Client: A loop asparagine on this target, a HIT family protein, sits right against my nanobody's CDR3. What surrounds it?

The target is: MGEECIFCRIVRGEIKAQIVDEDDNFIAFLDSNPVADGHTLIVPKKHCKTILDLPDSLGNELLGFIKKVSLKLVKAGKAEGFNIIMNNFSEAGQVVMHAHMHIIPRKEGDGLKAFV

The starting nanobody is: QVQLQESGGGLVQAGGSLRLSCAASGRTSDIILMGWFRQAPGKEREFVATVAVLEGNTVYADFVKGRFTLSRDNAKNMVYLQMNSLKPEDTAVYYCGASRGFSLRILRGQANYWGQGTQVTVSS

Predicted structure:
């Protein structure tokens, strides 16, 4: 399709987002309708549709970036635990077709339901 | 501030069809997702269908796949829900919702903005 991706526009700085962290191939920013304080999206800068389209060569960088972002939430006191959730394809609830991973801070007594 | 207005509800016999419309107005530039939700008496509001406004991709709740189709009008800020093969258990108030986020909240029946709802009643 010819429609422009919202995440690609955020990567290019065309749409403002609250950036949490960024490296060569990934960007992390806050969700504007969070399920919990500090709910963060991790997104590849290249337009990859799902995790299946992400080059294996980026795997070590991705793992490191996930850990870095998650540690920030823990150190900020926002997370006593966290979920890592990634929906791939519409059948699993992926609505924006640019790969994105949710880091969701959790605290005792937060009342949030399981994500499956 | 975003205003959402539903229309198209009504009374229909089982097996029949209805088409719901939702018009969004106001400051709509920040809306990422729009969708349909429903609430039957005594139940929590539940997700029905959503669309990524920019890309046009859609996601449906399992219970309505194959019977309902969500579409966008090329006219500004309109979404539709075509409901076919309606059953008495589809009876509910149907709400249009809009979200500024990318989160799982909309799939859990939560949005930033809500319409006032339109009643759909399916008689046996």
């Amino acid at each position: 399709m010819g429609e422009e991706c919202i995440f690609c526009r955020i990567v290019r700085g065309e749409i403002k987002a609250q950036i949490v962290d960024e490296d060569d191939n990934f960007i992390a920013f806050l969700d504007s309708n969070p399920v919990a304080d500090g709910h963060t999206l991790i997104v590849p800068k290249k337009h990859c549709k799902t995790i299946l389209d992400l080059p294996d060569s980026l795997g070590n960088e991705l793992l490191g970036f996930i850990k870095k972002v998650s540690l920030k939430l823990v150190k900020a006191g926002k997370a006593e635990g966290f979920n890592i959730i990634m929906n791939n394809f519409s059948e699993a609830g992926q609505v924006v077709m640019h790969a994105h991973m949710h880091i969701i801070p959790r605290k005792e007594g937060d009342g949030l339901k399981a994500f499956v | 501030q975003v205003q959402l207005q539903e229309s198209g509800g009504g009374l229909v016999q089982a097996g029949g069809s209805l088409r719901l419309s939702c018009a969004a107005s106001g400051r709509t530039s920040d809306i990422i997702l729009m969708g349909w939700f429903r609430q039957a008496p005594g139940k929590e509001r539940e997700f029905v269908a959503t669309v990524a406004v920019l890309e046009g991709n859609t996601v449906y709740a399992d219970f309505v796949k194959g019977r309902f189709t969500l579409s966008r009008d090329n006219a500004k800020n309109m979404v539709y829900l075509q409901m076919n093969s309606l059953k008495p258990e589809d009876t509910a108030v149907y709400y249009c919702g809009a979200s500024r986020g990318f989160s799982l909240r909309i799939l859990r029946g939560q949005a930033n903005y809500w319409g006032q709802g339109t009643q759909v009643t399916v008689s046996s």

Consultant: That is Asn33, numbering each chain sequentially rather than by an antibody scheme. It hydrogen-bonds with binder Ser99, Arg105 and Asn112. Nearby, binder Phe102 lies against a hydrophobic patch, while CDR2 reaches target Ile6 and Val95. All structures and binding changes here are computed, with no measurement to confirm them.

Client: How does the first round go, with R100L/Q110K in CDR3?

Consultant: It is computed to be favorable, and both edits are kept. Leu100 grazes target Ser32, as the arginine does, and also Asn33. Position 110 only brushes Asn33 with either side chain. Binder Asn112 loses its hydrogen bond to Asn33, so the contacts don't explain the gain.

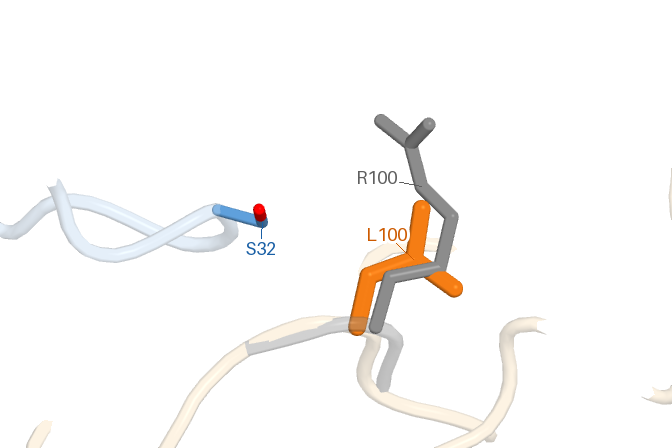
R100L beside target Ser32, with the old side chain gray, the new one orange and the target's residues blue. In every panel, a dashed line is a polar contact in that particular model; the text follows the consensus of the predictions, so the two can differ.

Client: What about F102N/L104M, also in CDR3?

Consultant: It underperforms badly in silico against the best design so far. Phe102 contacts target Ile6, Phe7, Phe29 and Leu41, and binder Leu104 meets target His102 and Ile104. The variant has no reliable placement. A small polar asparagine probably suits that oily patch poorly, though methionine may contribute.

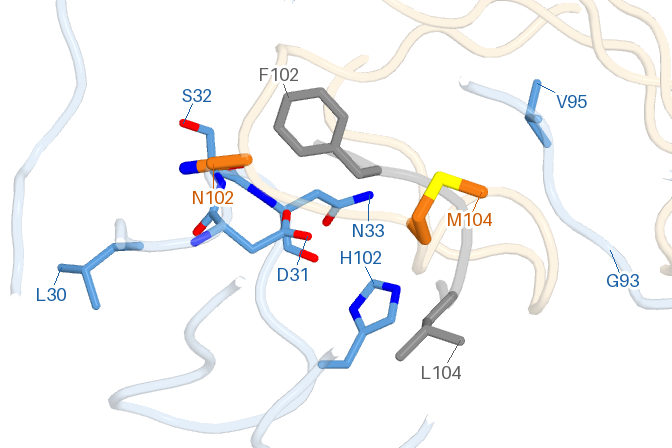
F102N/L104M overlaid on the earlier pose, near target Asp31, Val95 and His102.

Client: And L54R/A111W, spanning CDR2 and CDR3?

Consultant: This is expected to be a much weaker binder. Leu54 rests against target Glu4, Cys5 and Ile6, while Ala111 skims Asn33. The new contacts are uncertain, but either charge at 54 or bulk at 111 could disturb the fit.

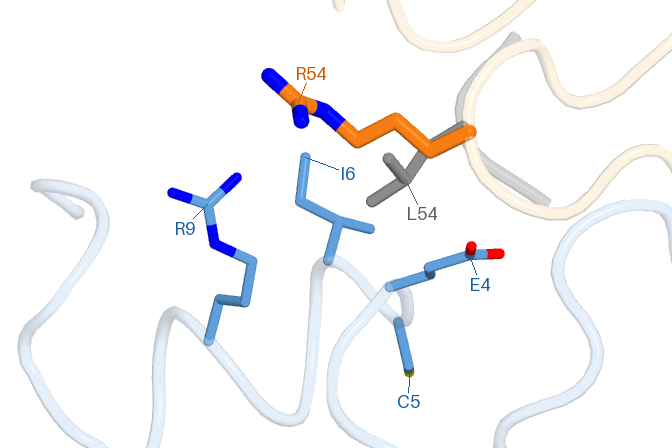
L54R beside target Glu4, Cys5, Ile6 and Arg9.

Client: What does F102Y do?

Consultant: It is predicted to diminish binding sharply. Phe102 combines its hydrophobic contacts with a backbone hydrogen bond to target Asp31, and the tyrosine variant cannot be placed with confidence. The added hydroxyl may be hard to accommodate in the loop as it stands.

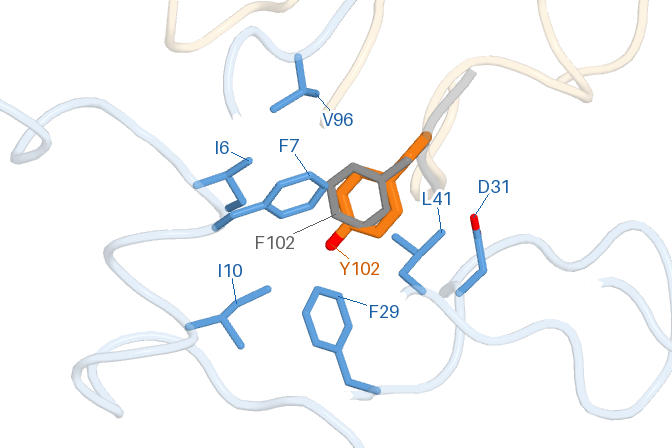
F102Y among target Ile6, Phe7, Phe29 and Leu41.

Client: How does G101P/N112Q fare in CDR3?

Consultant: It is far inferior by the score. Gly101 lies lightly along target Asp31 to Asn33, and binder Asn112 leans on Asn33. No dependable arrangement emerges afterward. Proline may restrict the backbone, or the longer glutamine may fit poorly.

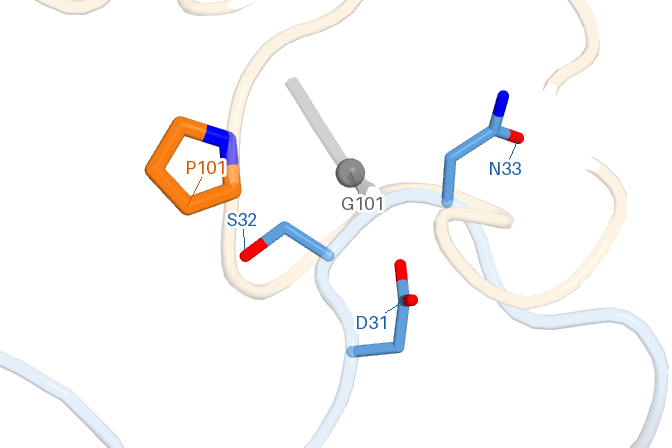
G101P overlaid on the earlier pose, beside target Asp31, Ser32 and Asn33.

Client: What happens with E55Q/S99L?

Consultant: The pair is computed to be strongly unfavorable. In the best design so far, CDR2's Glu55 touches target Cys5 and hydrogen-bonds to the Ile6 backbone, while Ser99 bonds to Asn33. The variant's position is unresolved. Leucine lacks serine's hydroxyl and glutamine removes a charge, and either could matter.

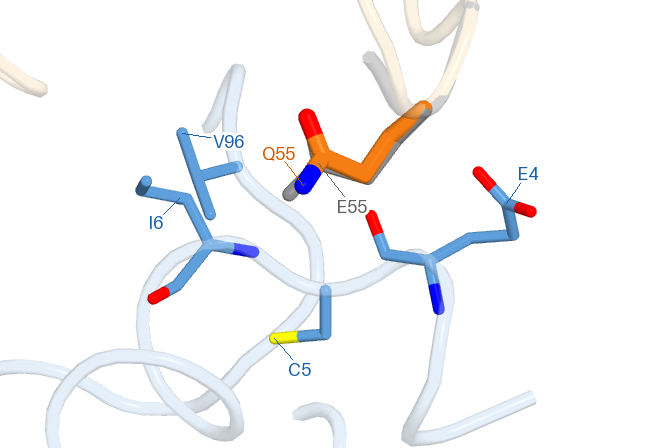
E55Q overlaid on the earlier pose, near target Cys5 and Ile6.

Client: And E55Y/N57G, both in CDR2?

Consultant: A much weaker binder is expected. Asn57 hydrogen-bonds to target Ser90 and the backbones of Gln94 and Val95, and touches Met97. Glycine has no side chain to do that, and tyrosine may not reproduce Glu55's contacts. Without a trustworthy structure, both remain suspects.

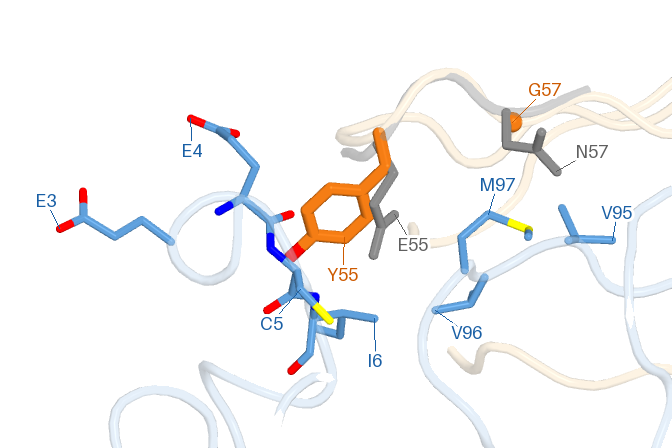
E55Y/N57G overlaid on the earlier pose, near target Cys5, Ile6, Val95 and Met97.

Client: What comes of S99G/G101A?

Consultant: It underperforms heavily in silico. The hydroxyl that bonds to target Asn33 disappears, and a methyl appears where Gly101 skirts Asp31 to Asn33. The new geometry is unclear, so a lost bond and a crowded loop are both plausible.

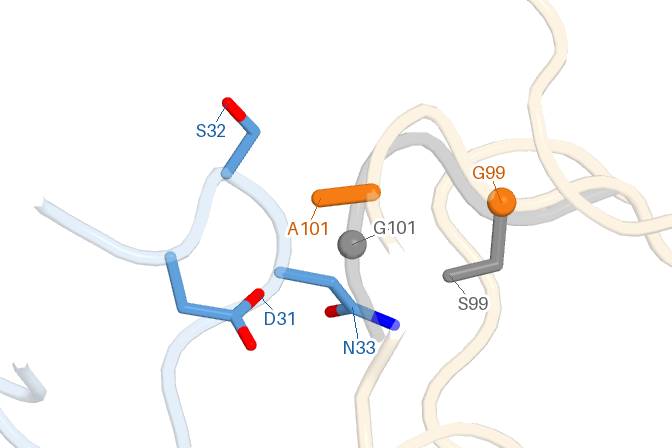
S99G/G101A overlaid on the earlier pose, beside target Asp31, Ser32 and Asn33.

Client: How about G101K/K110N?

Consultant: These edits are predicted to diminish binding greatly. Both original residues make only glancing contact around target Asn33, and the variant finds no convincing position. Lost contacts explain little, though the loop may need glycine's small size or flexibility.

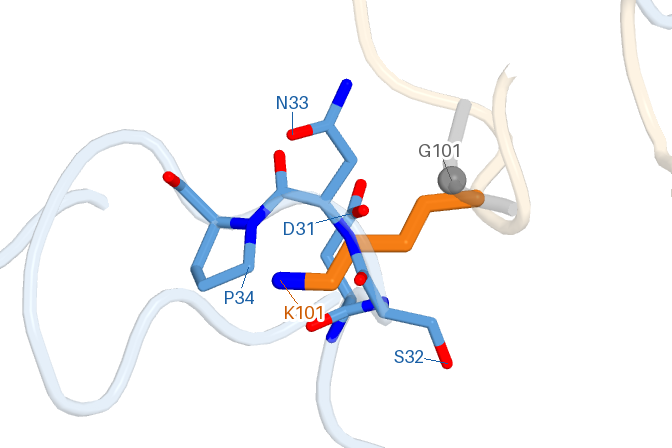
G101K overlaid on the earlier pose, along target Asp31 to Pro34.

Client: What does the round with L54S show?

Consultant: By the score, it is far inferior. Leu54 covers target Glu4, Cys5 and Ile6, whereas serine's contacts can't be assigned. This single edit suggests that the stretch needs leucine's nonpolar bulk against it.

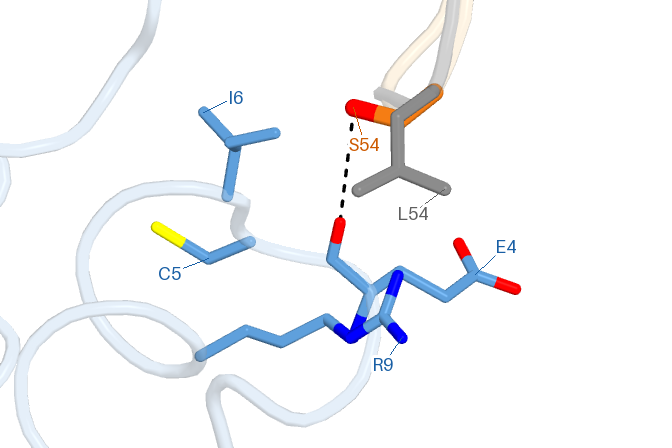
L54S beside target Glu4, Cys5 and Ile6.

Client: And R108W in CDR3?

Consultant: It is computed to be highly unfavorable. Arg108 lies against target Phe115, and with tryptophan the complex is not reliably modelled. A rigid ring system apparently cannot replace the flexible, charged arginine, even beside an aromatic partner.

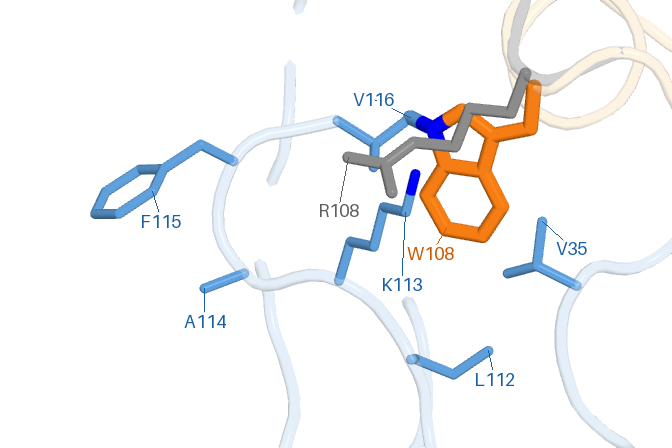
R108W near target Lys113, Ala114 and Phe115.

Client: What about R105G in the same loop?

Consultant: It is predicted to boost binding and is carried forward. Arg105 hydrogen-bonds to target Asn33 and presses against Asn33, Pro34 and Val35, whereas glycine hardly reaches them. However, binder Lys110 gains a backbone hydrogen bond to Asn33 and contact with Val35, and binder Leu104 reaches target His39. Removing the long side chain seems to let its neighbors settle closer.

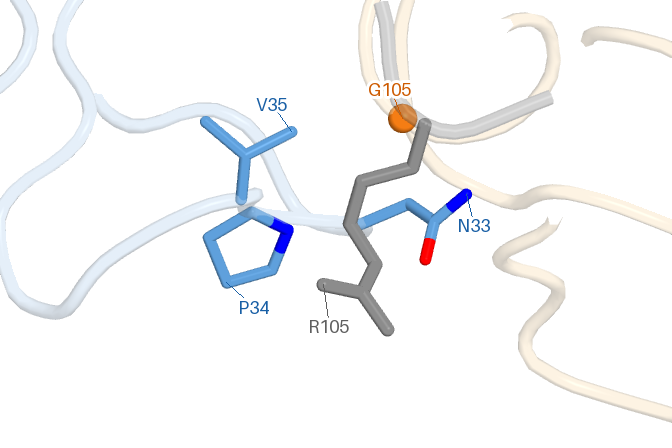
R105G beside target Asn33, Pro34 and Val35.

Client: How does F102Y/S103G compare?

Consultant: It outperforms the best design so far in silico, and both edits stay. Tyr102 trades target Ile6 for Ile10, keeping Phe7, Phe29, Leu41 and the backbone bond to Asp31. Gly103 largely gives up serine's contact with target Val95, and binder Arg108 gains contact with target Lys113. Since F102Y alone is unfavorable in the earlier loop, glycine at 103, 105 or both may give tyrosine room.

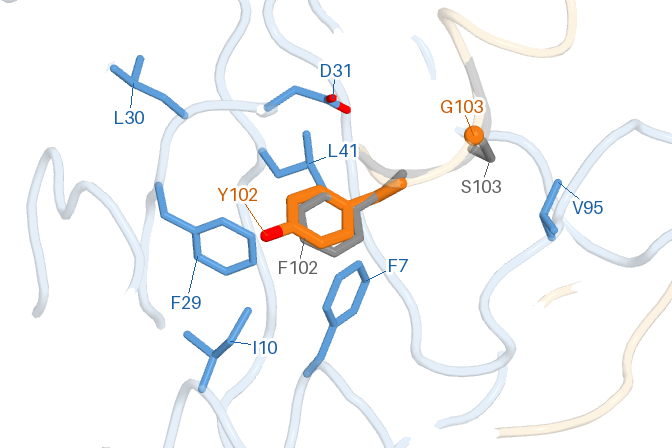
F102Y/S103G among target Phe7, Ile10, Phe29 and Val95.

Client: And G101P/Y102N?

Consultant: That variant is expected to be a far weaker binder. It removes the ring lying against target Phe7, Ile10, Phe29 and Leu41, and stiffens the backbone beside Asp31 to Asn33. No credible placement results. Both substitutions appear only in unfavorable pairs, so their separate costs are unknown.

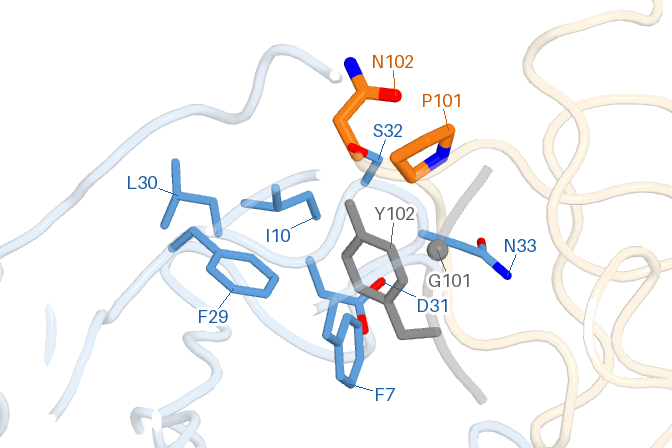
G101P/Y102N overlaid on the earlier pose, near target Phe7, Phe29 and Asp31.

Client: What is the result for G103K/R108M?

Consultant: It is markedly inferior by the score. Gly103 just grazes target Asp31 and Val95. Arg108 by now hydrogen-bonds to the backbones of target Lys113 and Ala114 and rests on Lys113 and Phe115. The new contacts are unknown, but methionine cannot donate those side-chain bonds, and lysine may crowd the loop.

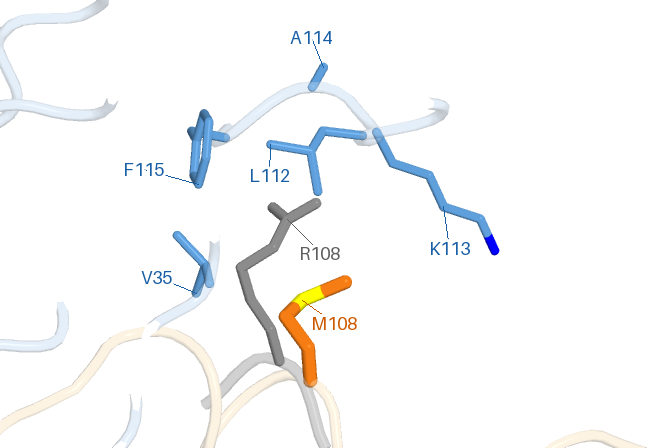
R108M overlaid on the earlier pose, near target Lys113, Ala114 and Phe115.

Client: How does the round with E55F/G101N turn out?

Consultant: It underperforms by a wide margin in silico. Phenylalanine cannot make Glu55's hydrogen bond to the target's Ile6 backbone, and asparagine adds bulk where Gly101 passes target Asp31 to Asn33. The variant's placement is uncertain, and either edit could be responsible.

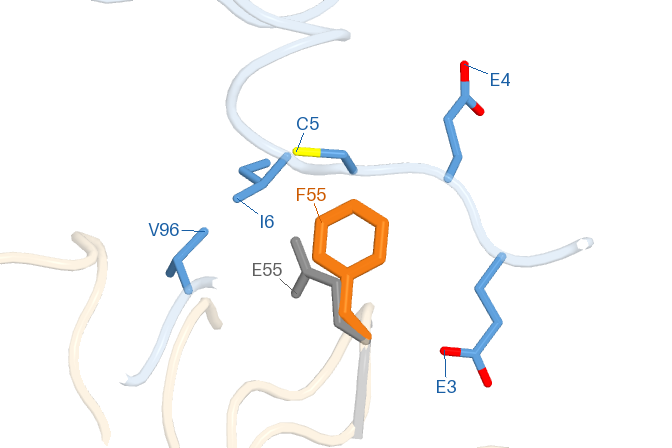
E55F overlaid on the earlier pose, near target Glu4, Cys5 and Ile6.

Client: And G103R by itself?

Consultant: It is predicted to diminish binding severely. Glycine has little contact with target Asp31 and Val95 to lose, yet the arginine variant cannot be positioned reliably. This spot probably has no room for a long, charged side chain.

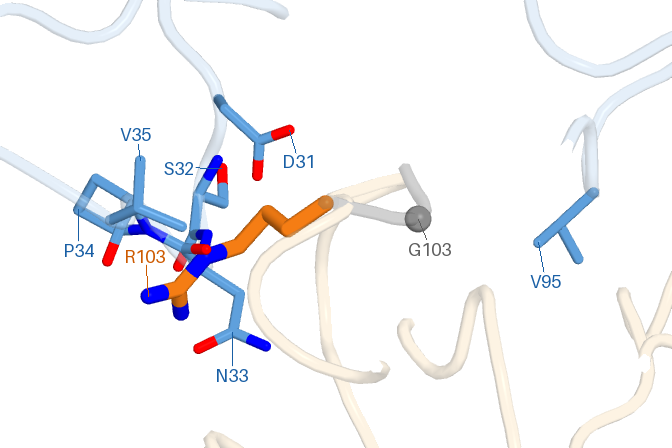
G103R near target Asp31, Asn33 and Val95.

Client: What does N57S/K110E do?

Consultant: It is computed to be unfavorable. Ser57 keeps the hydrogen bond to the target's Val95 backbone and the contact with Met97, but loses the bonds to Ser90 and Gln94, probably because it is shorter. Glu110 retains the backbone bond to target Asn33 but no longer rests on Val35. Either loss could account for the decline.

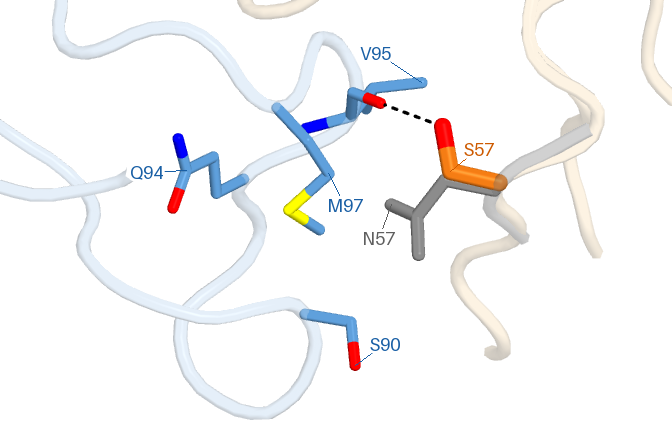
N57S beside target Ser90, Gln94, Val95 and Met97.

Client: Which design comes out best overall?

Consultant: The one carrying R100L/F102Y/S103G/R105G/Q110K. It is expected to be a much stronger binder than the start, and its interface is modelled with confidence.

Its sequence is: QVQLQESGGGLVQAGGSLRLSCAASGRTSDIILMGWFRQAPGKEREFVATVAVLEGNTVYADFVKGRFTLSRDNAKNMVYLQMNSLKPEDTAVYYCGASLGYGLGILRGKANYWGQGTQVTVSS

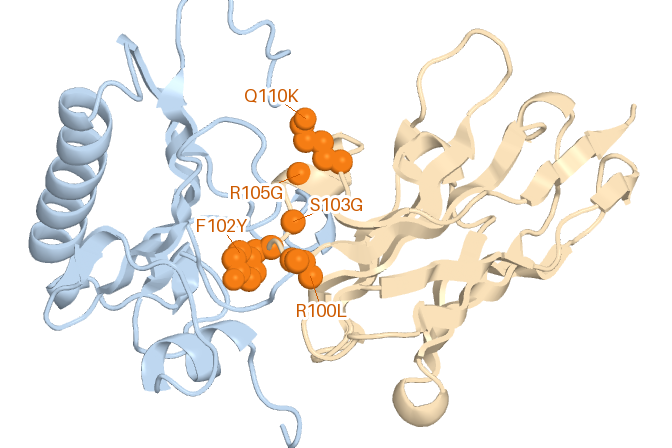
The whole final complex, with the target pale blue, the binder pale orange and the side chains that differ from the start as orange spheres.

Client: So what does this target want from a binder?

Consultant: In CDR3, the predictions favor an aromatic ring at 102 against target Phe7, Phe29 and Leu41, leucine at 104 against target His102 and Phe115, and arginine at 108 bonding to the target's Lys113 and Ala114 backbones. Target Asn33 is held by binder Ser99 and the backbone of Lys110. In CDR2, they favor nonpolar Leu54 over target Cys5 and Ile6, with Glu55 and Asn57 hydrogen-bonding to the target's backbone.

They also favor glycine at binder positions 101, 103 and 105, and tyrosine at 102 fares well only in that glycine-rich loop. The evidence for 55, 57, 99, 101, 104 and 110 comes only from paired edits, so it is less certain. The clearest things to avoid are a small polar residue at 54, a long charged one at 103 and a bulky ring at 108.